# Side-chain recognition between a minibinder and a bacterial acetyltransferase

The site on this bacterial acetyltransferase posed a problem of mixed chemistry. Its helices displayed aliphatic and aromatic side chains interspersed with charged ones, while adjoining loops exposed polar backbone groups. A binder had to cover the nonpolar surface while compensating any polar groups that it deprived of water.

Target sequence: MVIKVLFEIKLWVFWFVKSVPGNIGCALRRAVLPAAIAKGAKVWDGVQIDMPSKLRIGLRTSINRGTILNCGGGITIGDDVLIGPDVIVYSQNHNYKDASRLVAEQGYSFAPVVIGDDVWIAARAVILPGVELGRGAVVASGAVVTKNVPPYTLVGGVPARALGRRTSDSDPQSSTT

Starting binder, a helical miniprotein of 67 residues: SMLMRTSMYIIHFFVSPDAEKVRQFLRLLEIAQENGGRLSPEDEAEVSRLLEEFIAAGKEMERRLAQ

Here is the predicted structure of the unmutated complex.
Amino acid sequence: MVIKVLFEIKLWVFWFVKSVPGNIGCALRRAVLPAAIAKGAKVWDGVQIDMPSKLRIGLRTSINRGTILNCGGGITIGDDVLIGPDVIVYSQNHNYKDASRLVAEQGYSFAPVVIGDDVWIAARAVILPGVELGRGAVVASGAVVTKNVPPYTLVGGVPARALGRRTSDSDPQSSTT
Amino acid sequence: SMLMRTSMYIIHFFVSPDAEKVRQFLRLLEIAQENGGRLSPEDEAEVSRLLEEFIAAGKEMERRLAQ
């Protein structure tokens, strides 16, 4: 079918676009990917974006090499976010509960991921569908985040658990906004 | 092959002021992928128009480089 040939062409174009290094590569990806990428944002080479039309990236946010953004359920990333290398953000899962059918035949469930402003997601962390990371949250290297993370909270581990909070003069947890 | 050559024609547009056409082409293919390979007649026409433009520009570039 002709449409299948067009899908192959799309794969070649995406492969090239994601491979261009440096600030020139970041500028190219912002210009040609059908994602909402705000001014000053850097999407580094090797970042894989599936369904980019469902991706929003805020001002000055940096997404490092090798990170996978699986945007089928939507991914919204705020301002001044640092996403380390080889992070995986899922917004969809295969359905699997009907044991009379192959997993491949059961389709997907979607749940958006929302990453607040001033978040740091360290290298090789995994963010599962439906998770919200509150403003100022920190996700430790290698963590698997299965539940929402409150603002200014450090989490780590598999599954991720609270490790502490970022130091401040005021407790972000007491904020009503 | 025609697949590789066509893909390279589209890639040449990243150095062009017409990068928005590449963006639109990719968005329309994403819509098709989400809808089981189907597009509205309007969107099908737009994909065809963009592809013809990419190919025409790519062939012109090949002609100029062969001189």
């Amino acid at each position: 079918m002709v449409i299948k040939v067009l899908f192959e062409i799309k794969l070649w174009v995406f492969w090239f676009v994601k491979s261009v290094p440096g600030n020139i590569g970041c500028a190219l990806r912002r210009a040609v990917l059908p994602a909402a990428i705000a001014k000053g944002a850097k999407v580094w080479d090797g970042v894989q974006i599936d369904m980019p039309s469902k991706l929003r990236i805020g001002l000055r946010t940096s997404i490092n090499r090798g990170t996978i953004l699986n945007c089928g359920g939507g991914i919204t990333i705020g301002d001044d976010v640092l996403i380390g290398p080889d992070v995986i953000v899922y917004s969809q899962n295969h359905n699997y509960k009907d044991a009379s059918r192959l997993v491949a035949e059961q389709g997907y469930s979607f749940a958006p991921v929302v990453i607040g402003d001033d978040v740091w997601i360290a290298a090789r962390a995994v963010i599962l569908p439906g998770v919200e990371l509150g403003r100022g949250a920190v996700v430790a290297s290698g963590a698997v985040v299965t539940k929402n993370v409150p603002p200014y909270t450090l989490v780590g581990g598999v599954p991720a658990r609270a490790l502490g909070r970022r130091t401040s003069d005021s407790d972000p947890q007491s904020s009503t906004t | 092959s025609m697949l590789m050559r066509t893909s390279m024609y589209i890639i040449h547009f990243f150095v062009s002021p017409d990068a928005e056409k590449v963006r639109q082409f990719l968005r329309l293919l994403e819509i098709a992928q989400e809808n089981g390979g189907r597009l509205s007649p309007e969107d099908e026409a737009e994909v065809s128009r963009l592809l013809e433009e990419f190919i025409a520009a790519g062939k012109e570039m090949e002609r100029r480089l062969a001189q």

All structures and changes in binding described here were calculated, and none was observed experimentally. Each round altered the baseline, meaning the best design up to that point, and was judged against it. Substitutions always refer to the binder.

## Round 1: L26R

L26R was predicted to be strongly deleterious. In the binder's second helix, L26 had rested against target V13, F14 and P34, whereas the arginine variant could not be placed reliably on the target. Its contacts were therefore unknown, although a charged group would plausibly be costly to bury among these nonpolar residues. Leucine was retained.

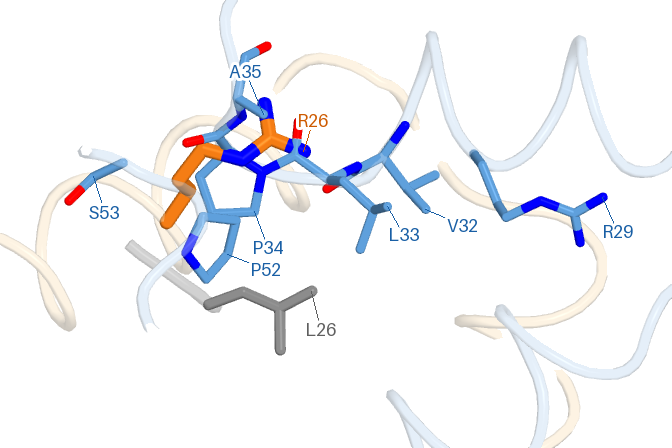
L26R overlaid on the earlier design's pose near target V32, L33 and P34, with the old side chain gray, the new one orange and target residues blue. Here and below, any dashes link polar atoms that lie close in one sampled model; the discussion ignores those that don't recur across predictions.

## Round 2: R27V

The calculation was indifferent to R27V, and the baseline stood. Arginine and valine both lay against target P34, suggesting that this contact needed only a little hydrocarbon surface. Elsewhere, binder E30 gained a salt bridge to target K10, while binder R23 lost its hydrogen bond to the backbone of target R30.

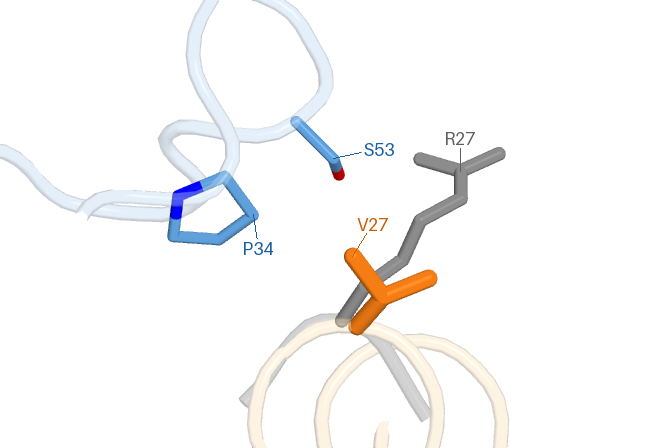
R27V beside target P34 and S53.

## Round 3: L3I and L26F

Together, L3I and L26F were expected to help, and both entered the baseline. In the first helix, isoleucine preserved leucine's contacts with target E8 and I9 and also reached W12. Phenylalanine at position 26 kept target V13, F14 and P34 and added K10.

The broad ring may have covered this patch more fully, including the hydrocarbon stem of the lysine, but neither substitution could be credited alone. Other contacts also shifted: binder A32 met target I3, and binder R23 gave up hydrogen bonds to the target backbone at R30 and L33.

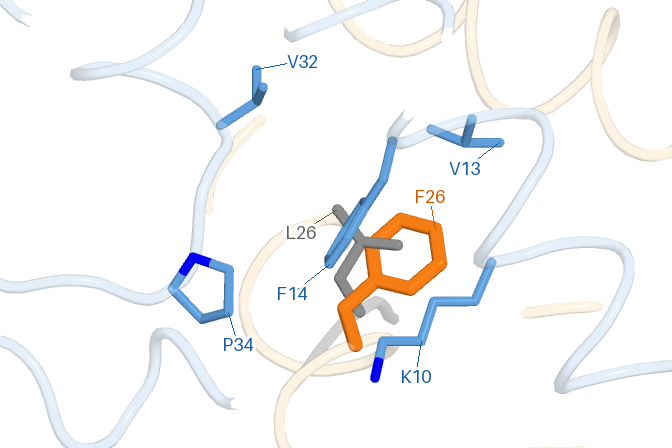
L26F among target K10, V13, F14, V32 and P34.

## Round 4: S7A

S7A was predicted to be neutral and was not adopted. Serine and alanine alike only grazed target I9, W12 and V13 from the first helix, so the hydroxyl group apparently contributed little.

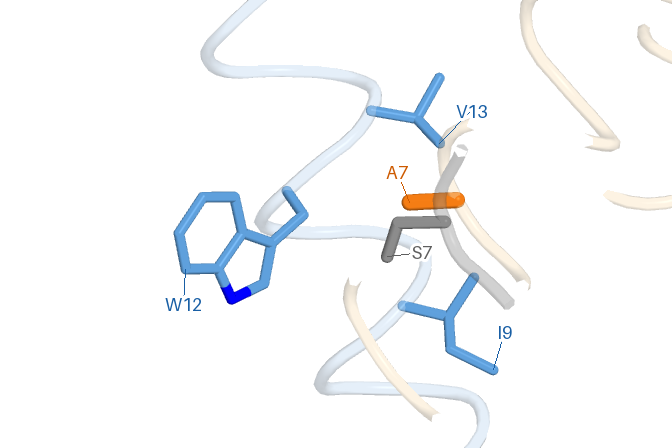
S7A near target I9, W12 and V13.

## Round 5: P17H

The calculation strongly favored P17H, which was carried forward. Neither proline nor histidine at this first-helix position made a lasting contact with the target, and binder I11 and F14 both lost contact with target V13. The contacts thus did not explain the gain. Proline restricts the backbone and lacks an amide hydrogen, so its removal might have eased the local fold, but this remained conjecture.

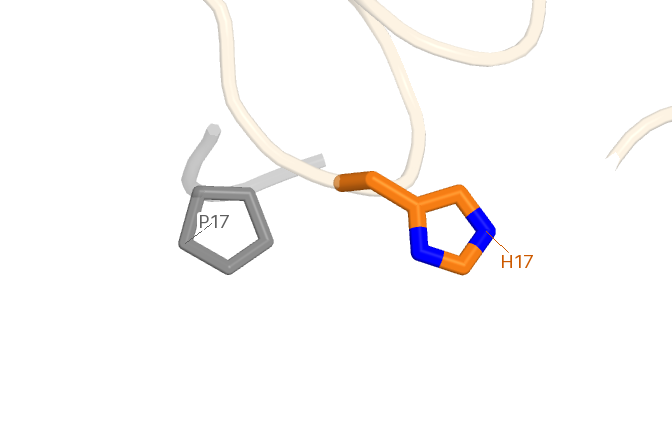
P17H with the old binder overlaid on the new pose and no target residue close enough to draw.

## Round 6: I3L and A32Y

The combination of I3L and A32Y was expected to hurt considerably, and neither was kept. Leucine at position 3 still touched target I9 and W12 but no longer E8. In the second helix, A32 had fitted against target I3 and F7, and tyrosine retained only the former. Neighboring binder Q33 lost its hydrogen bond to target K10, while new contacts formed with target I3 and L6.

A bulky ring in place of a methyl group may have displaced this part of the helix, although its effect could not be separated from that of I3L.

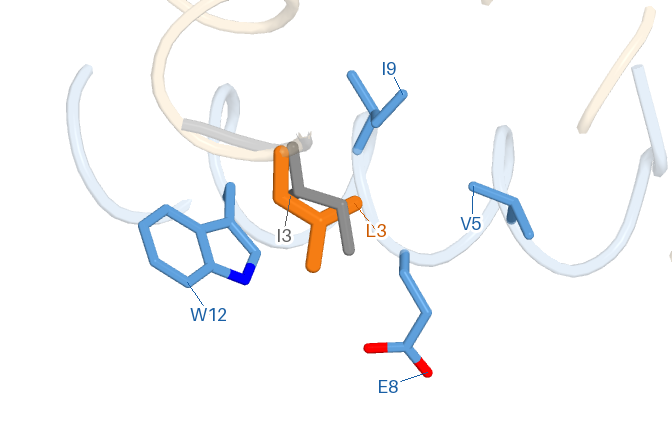
I3L alongside target V5, E8, I9 and W12.

## Round 7: F14K and L51M

F14K with L51M was strongly disfavored by the calculation, leaving the baseline intact. Lysine at position 14 met the same target residues as the baseline's phenylalanine, L28, A31 and V32, none of which could balance its charge. In the third helix, L51 had touched target M1, whereas methionine merely brushed target L6 and I9. Stripping water from the lysine was a plausible source of the penalty, but the paired change left this unproven.

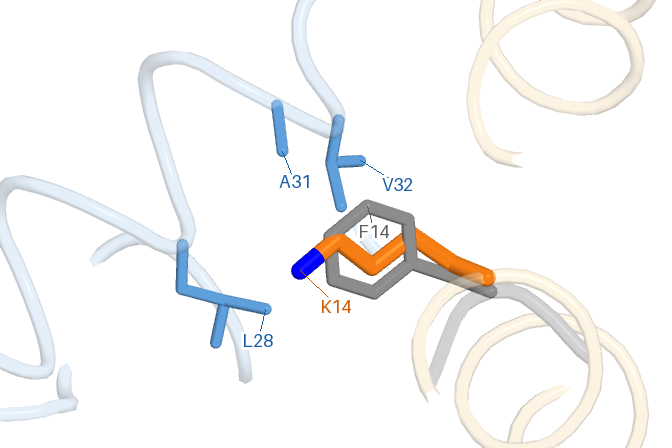
F14K next to target L28, A31 and V32.

## Round 8: F14M

F14M was predicted to be beneficial and joined the baseline. Methionine kept the contacts with target L28 and V32 and exchanged A31 for V17. Binder I11 regained target V13, and binder R23 traded its contacts with target A31 for hydrogen bonds to the backbone of target R30 and L33.

Flexible like lysine but uncharged, methionine may have conformed to this aliphatic surface better than a rigid ring, allowing nearby side chains to settle.

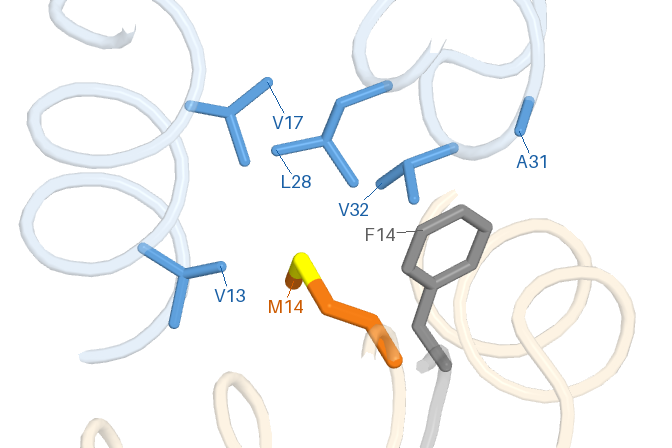
F14M with target V13, V17, L28, A31 and V32.

## Round 9: F26Y

The calculation disfavored F26Y, so phenylalanine stayed. Binder F26 had spanned target K10, V13, F14, V32 and P34, but tyrosine lost V32 and P34. Its hydroxyl group needs both space and a hydrogen-bonding partner, and these demands probably shifted the ring away from part of the nonpolar patch.

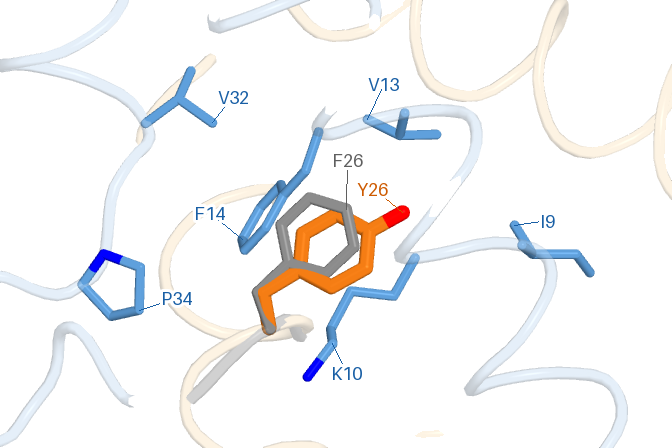
F26Y amid target K10, V13, F14, V32 and P34.

## Round 10: M4V

M4V was expected to make little difference and was set aside. Both side chains leaned on target W12, whose indole ring appeared to accept a short, branched partner as readily as a long, flexible one.

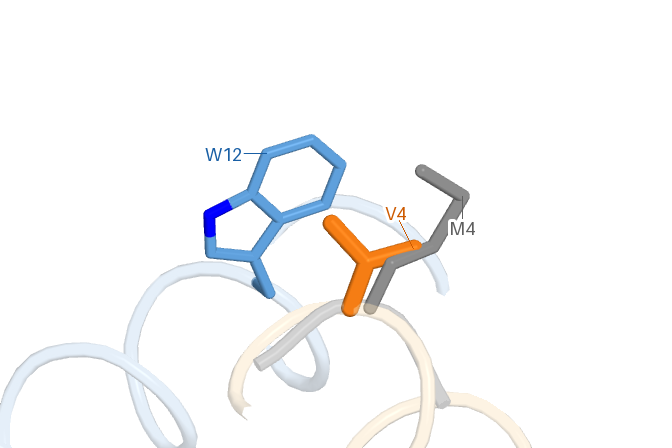
M4V beside target W12.

## Round 11: L51K

L51K was neither favored nor disfavored by the calculation, and leucine remained. Either residue contacted target M1. At this apparently peripheral position, lysine could presumably offer its methylene groups while leaving its charge in water.

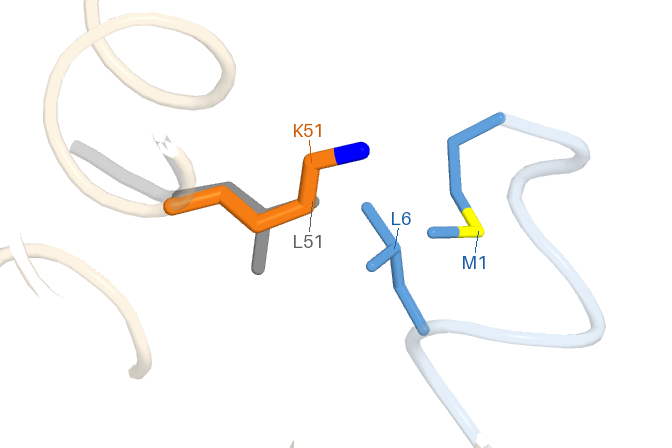
L51K near target M1 and L6.

## Round 12: M2E

The predicted effect of M2E was neutral, and the baseline was unchanged. Methionine had only skimmed target M1 and V5, and glutamate made no persistent contact. There was seemingly little interaction here to lose.

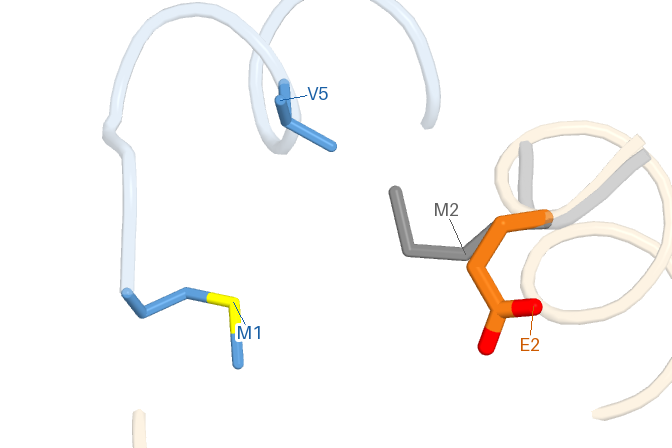
M2E shown with target M1 and V5.

## Round 13: I10Y

I10Y was expected to hurt substantially and was rejected. Both residues contacted target V13 from the first helix, so their direct contacts did not account for the penalty. Farther away, binder R23 lost its hydrogen bond to the backbone of target A35 and came against target A31. The larger, more polar ring may have disturbed how the helices sat on the site.

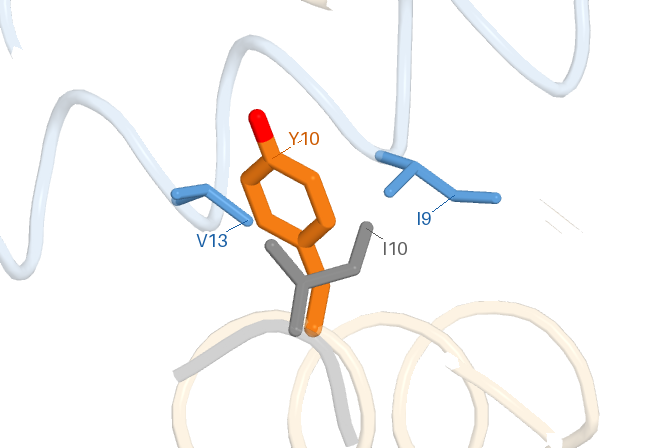
I10Y next to target I9 and V13.

## Round 14: R23W and F26D

R23W and F26D were jointly predicted to be highly deleterious, and both were discarded. Binder R23 had formed hydrogen bonds to the target backbone at R30, L33 and A35. Tryptophan preserved the packing against target V32, L33 and P34, but bonded only to the backbone of V32. Aspartate at position 26 stayed against target K10 and F14 and formed a salt bridge with the lysine, yet lost target V13, V32 and P34.

The new ion pair apparently could not offset the loss of nonpolar coverage and backbone bonding. How much each substitution cost was unresolved.

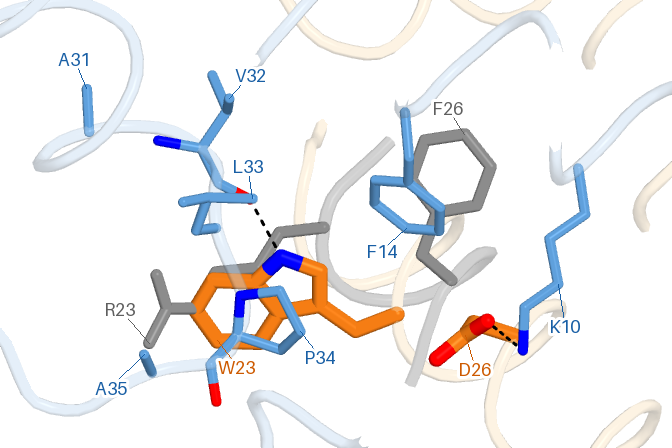
R23W and F26D with target K10, F14 and the stretch from A31 to A35.

## Round 15: R23K and A32L

Pairing R23K with A32L was predicted to be neutral, and the pair was not carried forward. Lysine packed as arginine had and kept the hydrogen bond to the backbone of target R30, though not those to L33 and A35. Leucine, like alanine, touched target I3 and F7. Unless opposing effects cancelled, arginine's full network was dispensable and position 32 had room for a larger aliphatic group.

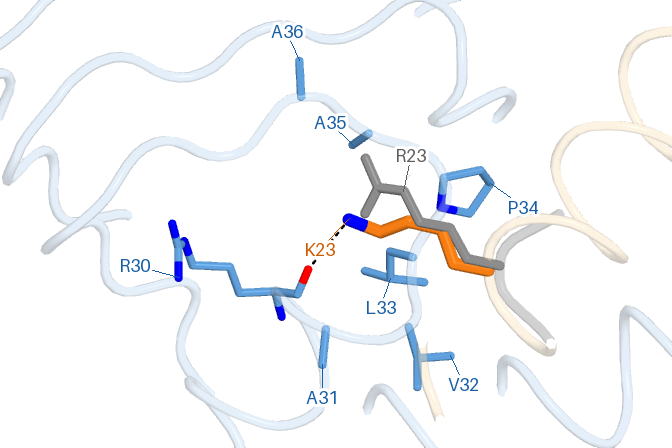
R23K beside the target segment from R30 to A36.

## The resulting design

The best design was the baseline established in round 8. It carried L3I, F14M, P17H and L26F, and the calculation strongly favored it over the starting binder. Its interface was modelled with confidence.

Final sequence: SMIMRTSMYIIHFMVSHDAEKVRQFFRLLEIAQENGGRLSPEDEAEVSRLLEEFIAAGKEMERRLAQ

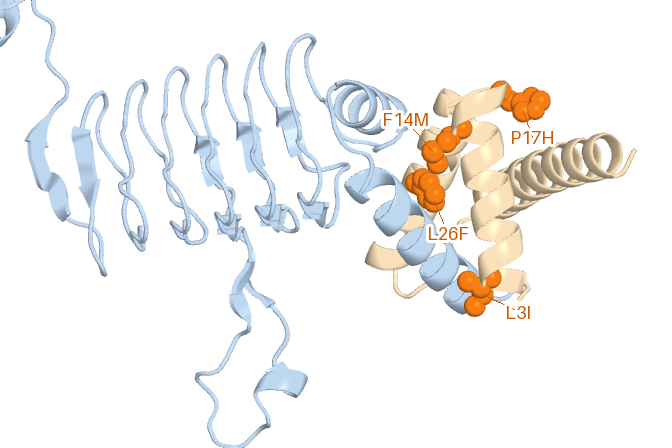
The whole final complex, with the target pale blue, the binder pale orange and side chains that differ from the start as orange spheres.

## What the target asked of a binder

The predictions favored a closely fitted nonpolar core supplied by the binder's first two helices. Phenylalanine at position 26 bridged target V13 and F14 to V32 and P34, methionine at 14 lay against target V17, L28 and V32, and isoleucine at 10 met target V13. Isoleucine at 3, near target I9 and W12, also belonged to the preferred design, although it was never tested alone. Away from the contacts, histidine was much preferred to proline at 17, for uncertain reasons.

Polar residues bordered the modelled core. Position 23 suited a long hydrogen-bond donor, arginine or possibly lysine, directed at the target backbone. Binder E30, Q33 and E34 paired with target S53, K10 and K54, respectively, but were never varied. Binder positions 2, 4, 7, 27 and 51 tolerated the single substitutions tried.

The calculations argued against tyrosine at 10 or 26 and against charge at 26. On the less certain evidence of paired substitutions, they also discouraged lysine at 14 and large aromatic rings at 23 or 32. Overall, they favored nonpolar side chains of matching shape in the center, with charges kept to the rim.